# A helical minibinder on the strands of Protein U

The binder covered a stretch of strands and loops on Protein U from *Myxococcus xanthus*. One part of this surface was rich in leucine and proline, while the adjoining part offered glycine, serine and threonine.

Target sequence: ATATANLNVTANVGGACSIGSGAGGGTLNFGTYDPVVVNSALGVDLFGTGSLSVQCTLLSTAVITLGQGLYPAAGSTAAVPLRRMRNAASTDYLSYFLYMDVTRLIAWGNTSGTGLPFLGLGLPVPVQVYGTVPRGQNVPSGTYNDTVVATITF

Starting binder, 84 residues: NLFMSEKEKKKMERNERIMDEFLTDFRAINALLWEGLKEGDEKKIKKAEKLAKILGKKAKPAFDEFTGEDWKNLFKSVGEKANQ

Folding the sequences together gives this model.
Amino acid sequence: ATATANLNVTANVGGACSIGSGAGGGTLNFGTYDPVVVNSALGVDLFGTGSLSVQCTLLSTAVITLGQGLYPAAGSTAAVPLRRMRNAASTDYLSYFLYMDVTRLIAWGNTSGTGLPFLGLGLPVPVQVYGTVPRGQNVPSGTYNDTVVATITF
Amino acid sequence: NLFMSEKEKKKMERNERIMDEFLTDFRAINALLWEGLKEGDEKKIKKAEKLAKILGKKAKPAFDEFTGEDWKNLFKSVGEKANQ
């Protein structure tokens, strides 16, 4: 003779995201800006790329936004940031832009409408940040830095 | 490393190819989602979700095998290619 019973087993899976610097260290390094020759008004822009590591629950949706930085120029808004790096030794600034696409056409802002939509795969995804330092900026020598807060809203 | 073995070079090249293909597909899926959300197009949203499931399942075995050093190399390689 055999007797049986059912065991109901349940679990709950909540939508969640994490965002971090990943193995790239959370740095976008443009390298050397040469205001005299290479990146002069008659030269070319300086390009750089950084990466974020983003992981969201499978099929969850999120938006990744980038802050205005520590030293926004006058007129900067969350939707249209005017970002600047600051000279470590002075109050001099080097303007730069951050984009979500490799062709650098879509500016990366800090509102839901200006951030990067992200569809979760349940896997860590490297997400590229594309940067440009415009040519023709007359700035003193030195190291220029900024910090931009990346936020994922889900 | 200048003295990387041929085995290590081939592994790194394989991992880079896997990641390049993955990111190409992911960007297309993500763009489709963005279009769907912007337009209110439920067909695009549902298609992006379906493709995301397929991509995640396809990529998971390789991603699970990546070591910390593999991830470091991949982050460096992806950044260098994006600047070219």

All structures and changes in binding were computed, and none was measured in the laboratory. Each mutant of the binder was made from the best design so far, called the baseline, and compared with it.

## The glycine-rich loop and nearby strands

The first mutant was Asn30→Leu + Phe75→Ala. Asn30 had hydrogen-bonded to the target backbone at Pro117 and Leu119, and Phe75 had covered target Gly22–Gly24, Ser51, Ser53 and Pro126. Predicted binding remained comparable. Ala75 only grazed the loop, but Leu30 lay against target Phe118 and Leu119, and binder Arg27 bonded to target Tyr130, perhaps compensating.

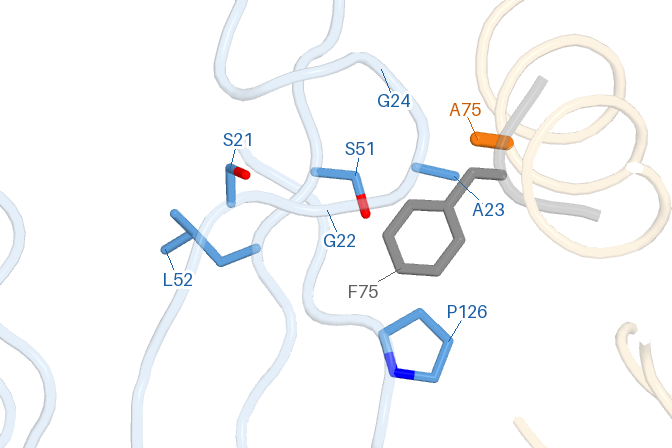
Phe75→Ala, with the old side chain gray, the new one orange, and target residues including Gly22, Ala23 and Pro126 blue. Only one of the repeated predictions is pictured each time, with dashes for its possible hydrogen bonds; the text counts only contacts that most of the models share.

Trp34→Lys + Phe75→Tyr changed the same phenylalanine and a tryptophan resting on target Pro117. The variant was expected to bind on par with the baseline. Both replacements kept most of the old contacts, which probably explained the tie.

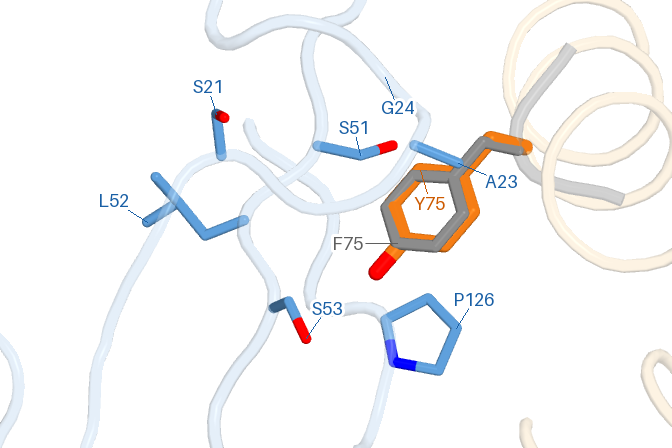
Phe75→Tyr beside target Ala23, Ser51 and Pro126.

In Ala48→Val + Ala59→Tyr + Trp71→Tyr, the alanines had brushed target Leu119 and Leu123, respectively, and Trp71 had spanned target Pro124 and Pro126. This form was modelled to grip less tightly. Tyr71 bonded to the Pro124 backbone but lost Pro126, suggesting that the broader indole suited the prolines better.

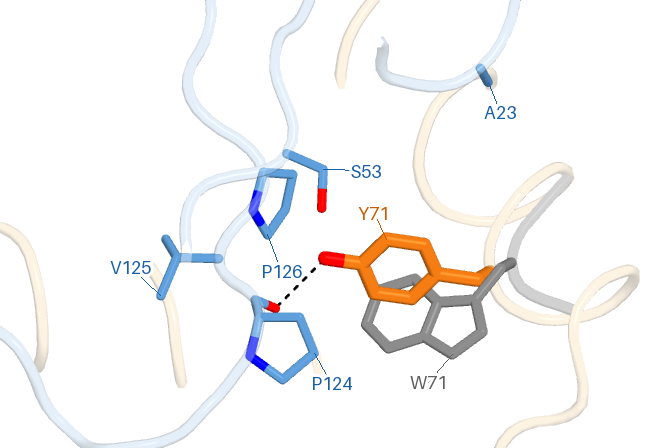
Trp71→Tyr beside target Pro124, Val125 and Pro126.

Ile29→Tyr + Gly79→Gln altered light contacts, the first with target Leu119 and the second with target Thr49 and Gln128. Predicted binding deteriorated sharply. The binder could not be placed reliably, so the cause remained unknown.

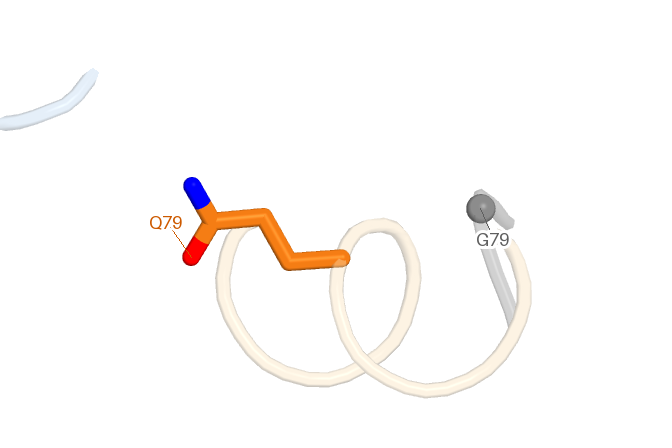
Gly79→Gln, with the old binder laid onto the new pose.

Phe26→Val + Lys60→Val + Phe75→Trp changed the ring over the loop together with Phe26, which had met target Phe118, Leu121 and Val125, and Lys60, which had met target Leu123. Far weaker binding was expected. No dependable arrangement emerged, although shrinking Phe26 plausibly removed important nonpolar surface.

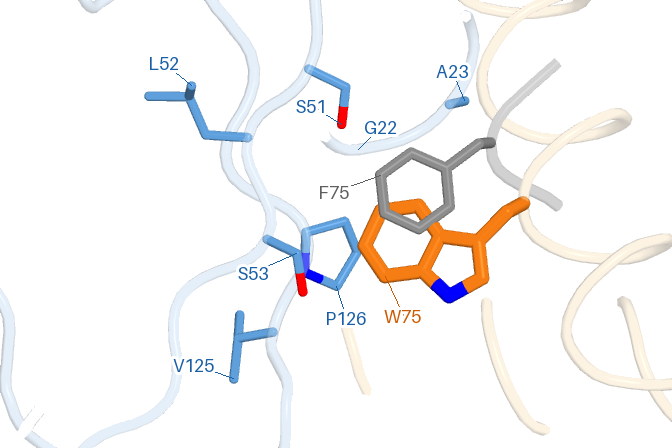
Phe75→Trp beside target Gly22, Ser51 and Pro126.

## The leucine-rich patch and its rim

In Phe26→Tyr + Trp34→Arg + Ala82→Leu, the old rings had lain around target Phe118 and Pro117, and Ala82 against target Thr49 and Tyr130. The modelled grip loosened. Tyr26 kept its packing and bonded to the backbone of target Leu119, while binder Asn30 lost its bond there. The added hydroxyl may have competed with the amide.

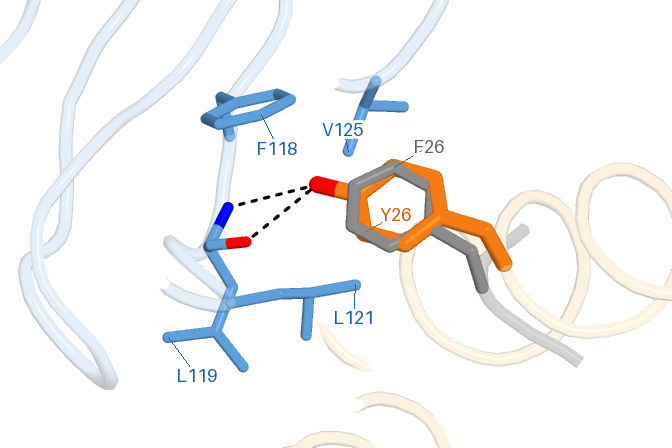
Phe26→Tyr among target Phe118, Leu119, Leu121 and Val125.

Lys53→Phe + Trp71→Ile replaced a lysine lying on target Leu58 and Leu59 and the tryptophan spanning the target prolines. Computed binding deteriorated. Phe53 retained both leucines, whereas Ile71 made no lasting contact, making the missing indole the likelier cause.

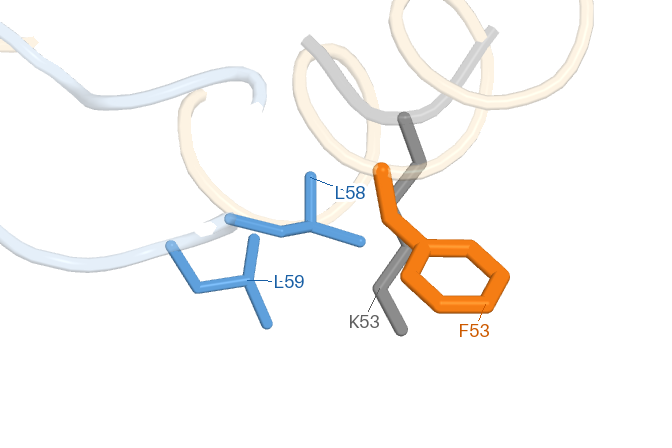
Lys53→Phe beside target Leu58 and Leu59.

Of the residues changed in Met12→Lys + Gly56→Ala + Lys81→Glu, only Gly56 had reached the target, skimming Leu121 and Leu123. The variant was predicted to bind more strongly and became the baseline. Ala56 settled against target Leu121. Its methyl group may have filled a gap and steadied the second helix, though the charge changes could also have contributed.

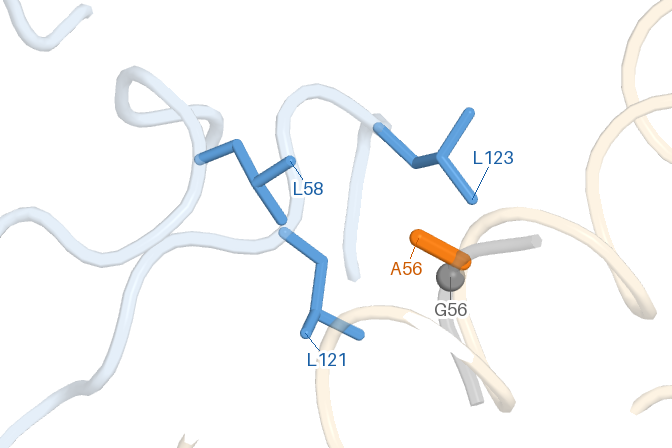
Gly56→Ala near target Leu58, Leu121 and Leu123.

In Phe3→Ser + Trp34→Arg + Glu49→Lys, Phe3 had lacked a steady partner, Trp34 had touched target Thr61, Pro117 and Phe118, and Glu49 had touched target Leu59. This form was modelled to grip slightly less tightly. Arg34 kept Pro117 and reached target Met100 and Ile106, while Lys49 added target Leu119. These contacts did not explain the decline.

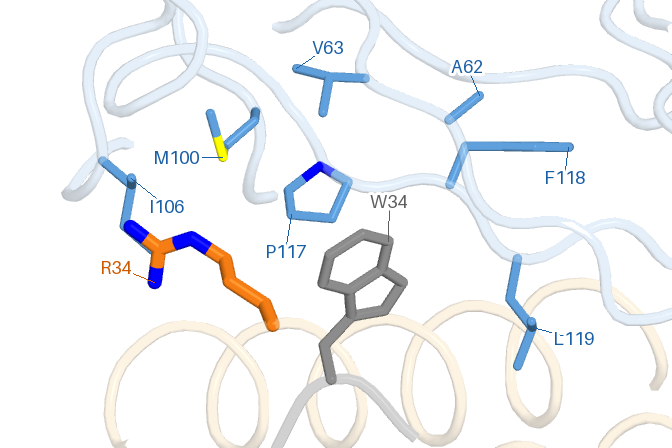
Trp34→Arg near target Met100, Ile106 and Pro117.

Leu33→Trp + Gly68→Ala + Gly79→Asn changed a leucine on target Leu119, a glycine without steady contact, and another grazing target Thr49. Predicted binding improved, and all three mutations were carried forward. Trp33 spread across target Thr61 and Pro117–Leu119, while Asn79 met target Gly50 and hydrogen-bonded to Ser51. A broad ring on nonpolar surface and an amide beside a hydroxyl both seemed apt, but neither was tested alone.

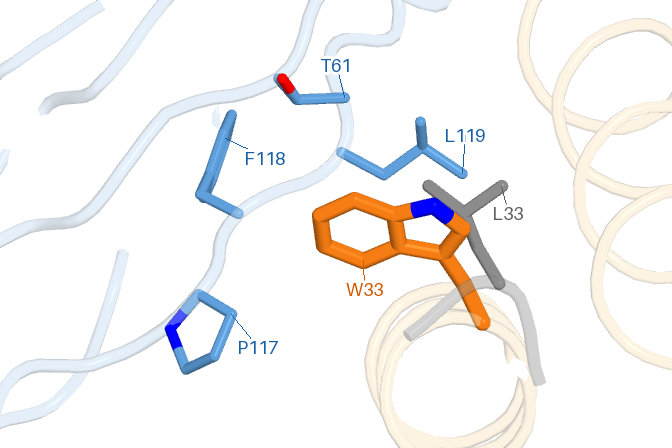
Leu33→Trp beside target Thr61, Pro117, Phe118 and Leu119.

## Around target Pro126 and Gln128

Leu23→Phe + Val78→Asn replaced residues resting on target Pro126 and Gln128, respectively. The variant was expected to bind far more weakly. Phe23 added target Val125, but Asn78 scarcely reached Gln128, which also lost a hydrogen bond from binder Arg27. Crowding by the ring or loss of the valine's packing may have shifted the helices.

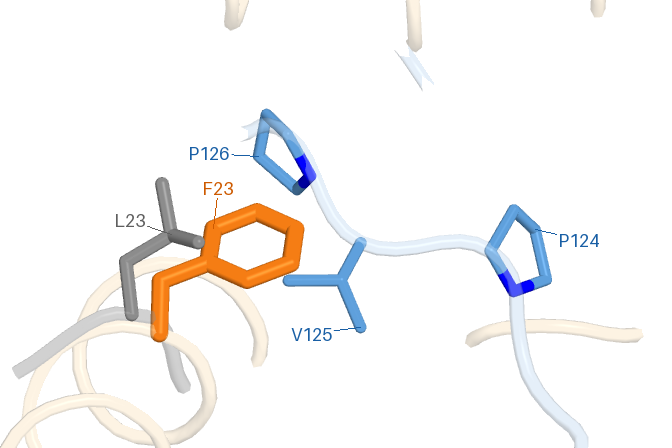
Leu23→Phe beside target Pro124, Val125 and Pro126.

Asn30→Ile + Leu55→Trp + Phe75→Tyr altered the backbone-binding amide, a leucine on target Leu121, and the ring over the glycine-rich loop. The modelled grip was far looser. Tyr75 bonded to target Ser53, but Ile30 only leaned on target Leu119 and Trp55 had no stable contact. Since a nonpolar residue at 30 and tyrosine at 75 had been tolerated earlier, suspicion fell on Trp55's bulk or isoleucine's branching.

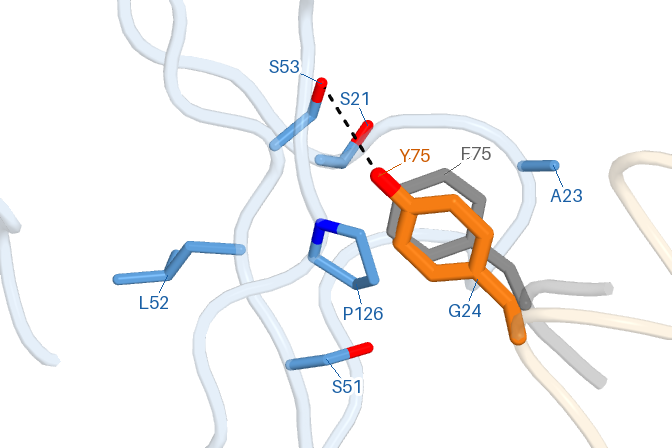
Phe75→Tyr near target Gly24, Ser51 and Ser53.

In Lys60→Met + Trp71→Tyr + Asn83→Ile, the old residues had touched target Leu123, Pro124 and Gly48, respectively, with Asn83 also bonding to target Thr49. Predicted binding deteriorated. Tyr71 kept Pro124, but Met60 and Ile83 made only glancing contact. Isoleucine's inability to replace the amide's hydrogen bonds possibly contributed.

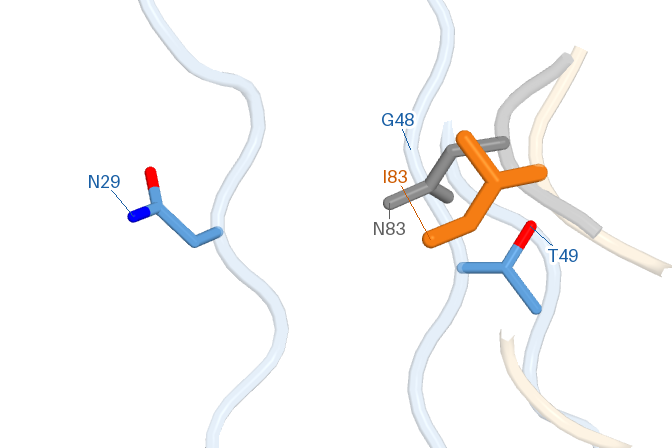
Asn83→Ile near target Asn29, Gly48 and Thr49.

Phe26→Ile + Arg27→His + Ala82→Gln changed partners of target Phe118, Gln128 and Thr49, respectively. Weaker binding was expected. Gln82 gained bonds to target Thr49 and Tyr130, but Ile26 lost Phe118, His27 disengaged, and binder Asn30 lost its backbone bonds. Losses along the first helix apparently outweighed the gains.

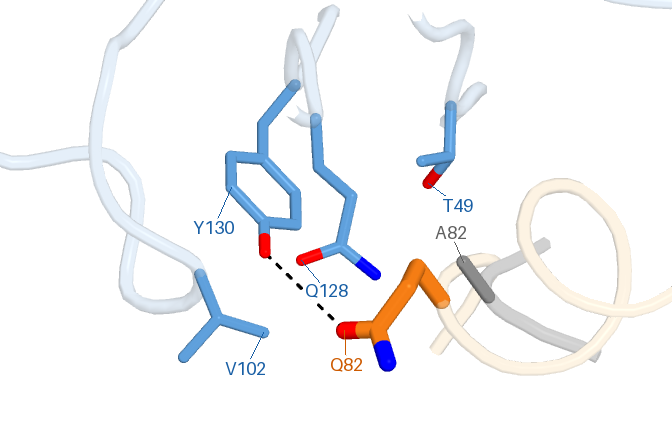
Ala82→Gln among target Thr49, Gln128 and Tyr130.

Asn30→Phe + Lys53→Phe + Trp71→Val replaced the backbone-binding amide and the partners of target Leu59 and Pro124. This form was computed to grip less tightly. Phe30 met target Leu116 and Pro117, Phe53 moved to target Leu58, and Val71 lost contact. As with isoleucine, the smaller side chain at 71 probably lacked reach.

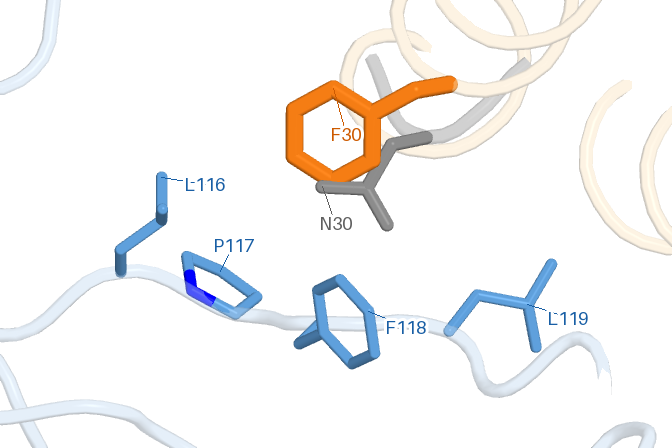
Asn30→Phe beside target Leu116, Pro117, Phe118 and Leu119.

## The serine and threonine strand and its neighbours

Phe75→Tyr + Glu81→Lys revisited the ring over the loop and restored the original lysine at a position without steady target contact. Predicted binding improved slightly, and this mutant became the baseline. Tyr75 kept the old partners except target Ser53, and binder Asn79 added target Thr49. Tyrosine had brought no evident gain before, so the source of the benefit stayed uncertain.

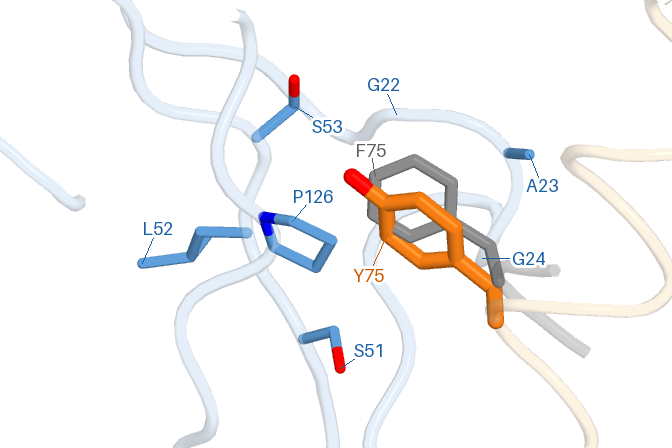
Phe75→Tyr beside target Gly22–Gly24, Ser51 and Pro126.

In Trp33→Gln + Lys53→Tyr + Val78→His, Trp33 had covered target Thr61 and Pro117–Leu119, and the others had touched target Leu59 and Gln128. The variant was expected to bind far more weakly. No trustworthy complex was obtained, leaving loss of the broad ring as only one possible reason.

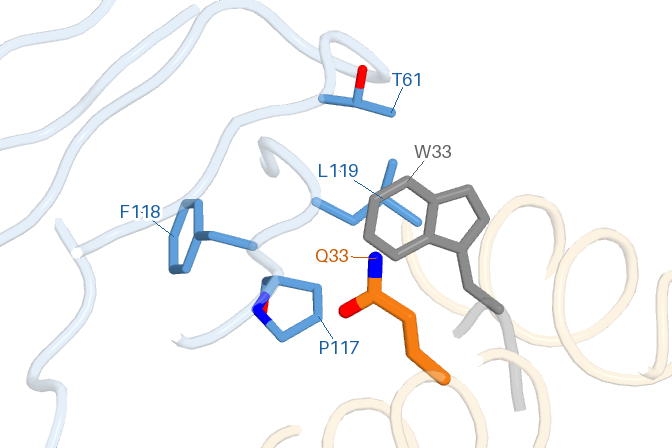
Trp33→Gln near target Thr61, Pro117 and Leu119.

Ala52→Ile + Asn79→Glu changed an alanine skimming several target leucines and the amide bonded to target Ser51. The modelled grip was probably looser. Ile52 engaged target Leu119 and Leu121, and Glu79 bonded to both the side chain and backbone of Ser51. The contacts gave no clear explanation, although partly burying a charge may have been costly.

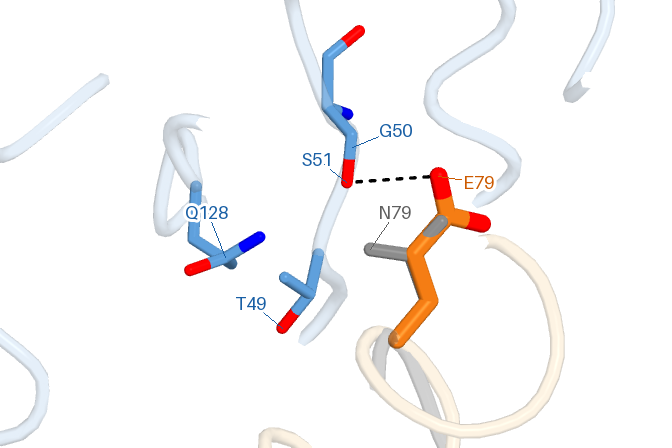
Asn79→Glu beside target Thr49, Gly50 and Ser51.

In Ala48→Leu + Asn83→Ser, Ala48 had brushed target Leu119, and Asn83 had touched target Gly48 and bonded to Thr49. Predicted binding remained comparable, and the baseline stood. Leu48 stayed peripheral and Ser83 preserved the Thr49 bonds, suggesting that a hydroxyl could substitute for the amide.

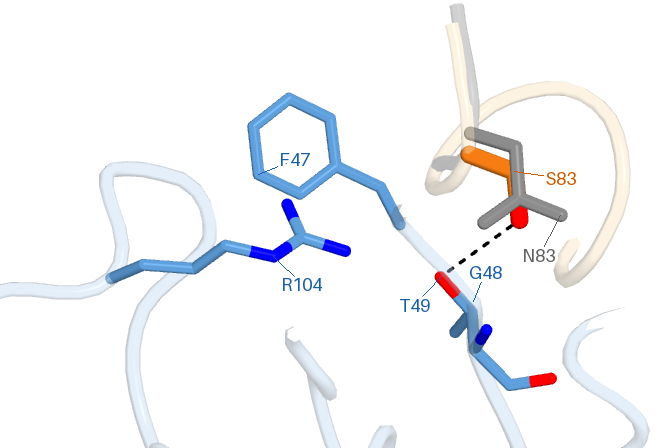
Asn83→Ser near target Phe47, Gly48 and Thr49.

## The whole interface

The best design carried Met12→Lys + Leu33→Trp + Gly56→Ala + Gly68→Ala + Phe75→Tyr + Gly79→Asn. Its interface was modelled with confidence, and its predicted binding was far better than that of the starting binder.

Final sequence: NLFMSEKEKKKKERNERIMDEFLTDFRAINALWWEGLKEGDEKKIKKAEKLAKILAKKAKPAFDEFTAEDWKNLYKSVNEKANQ

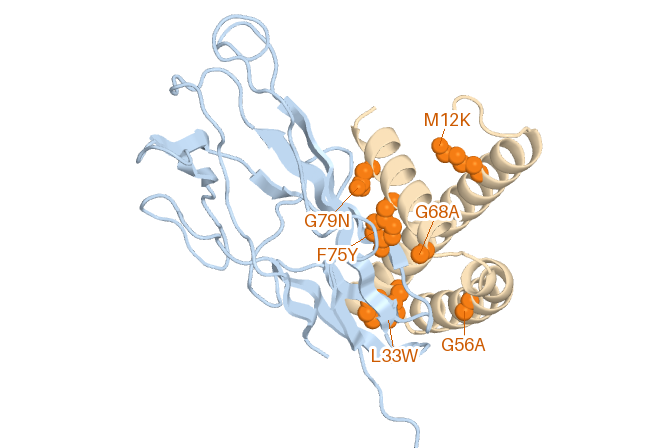
The final complex, with the target pale blue, the binder pale orange, and side chains that differ from the start as orange spheres.

Because mutations always came in groups, preferences at single positions remained inferences. Over the target's nonpolar stretch from Pro117 to Pro126, the predictions favored aromatic rings at binder Phe26, Trp33 and Trp71, with binder Leu55 and the small Ala56 against target Leu121. On the more polar side, they favored binder Tyr75 over the glycine-rich loop, Arg27 and Val78 beside target Gln128, and neutral hydrogen-bonding side chains along the strand: Asn79 for target Ser51, and asparagine or serine at 83 for target Thr49.

The predictions disfavored every combination that replaced binder Phe26, Trp71 or Val78, or put an aromatic ring at 53. Extra hydrogen bonds or bulk were not enough in themselves, and the favored designs added contacts while leaving the central nonpolar packing largely intact.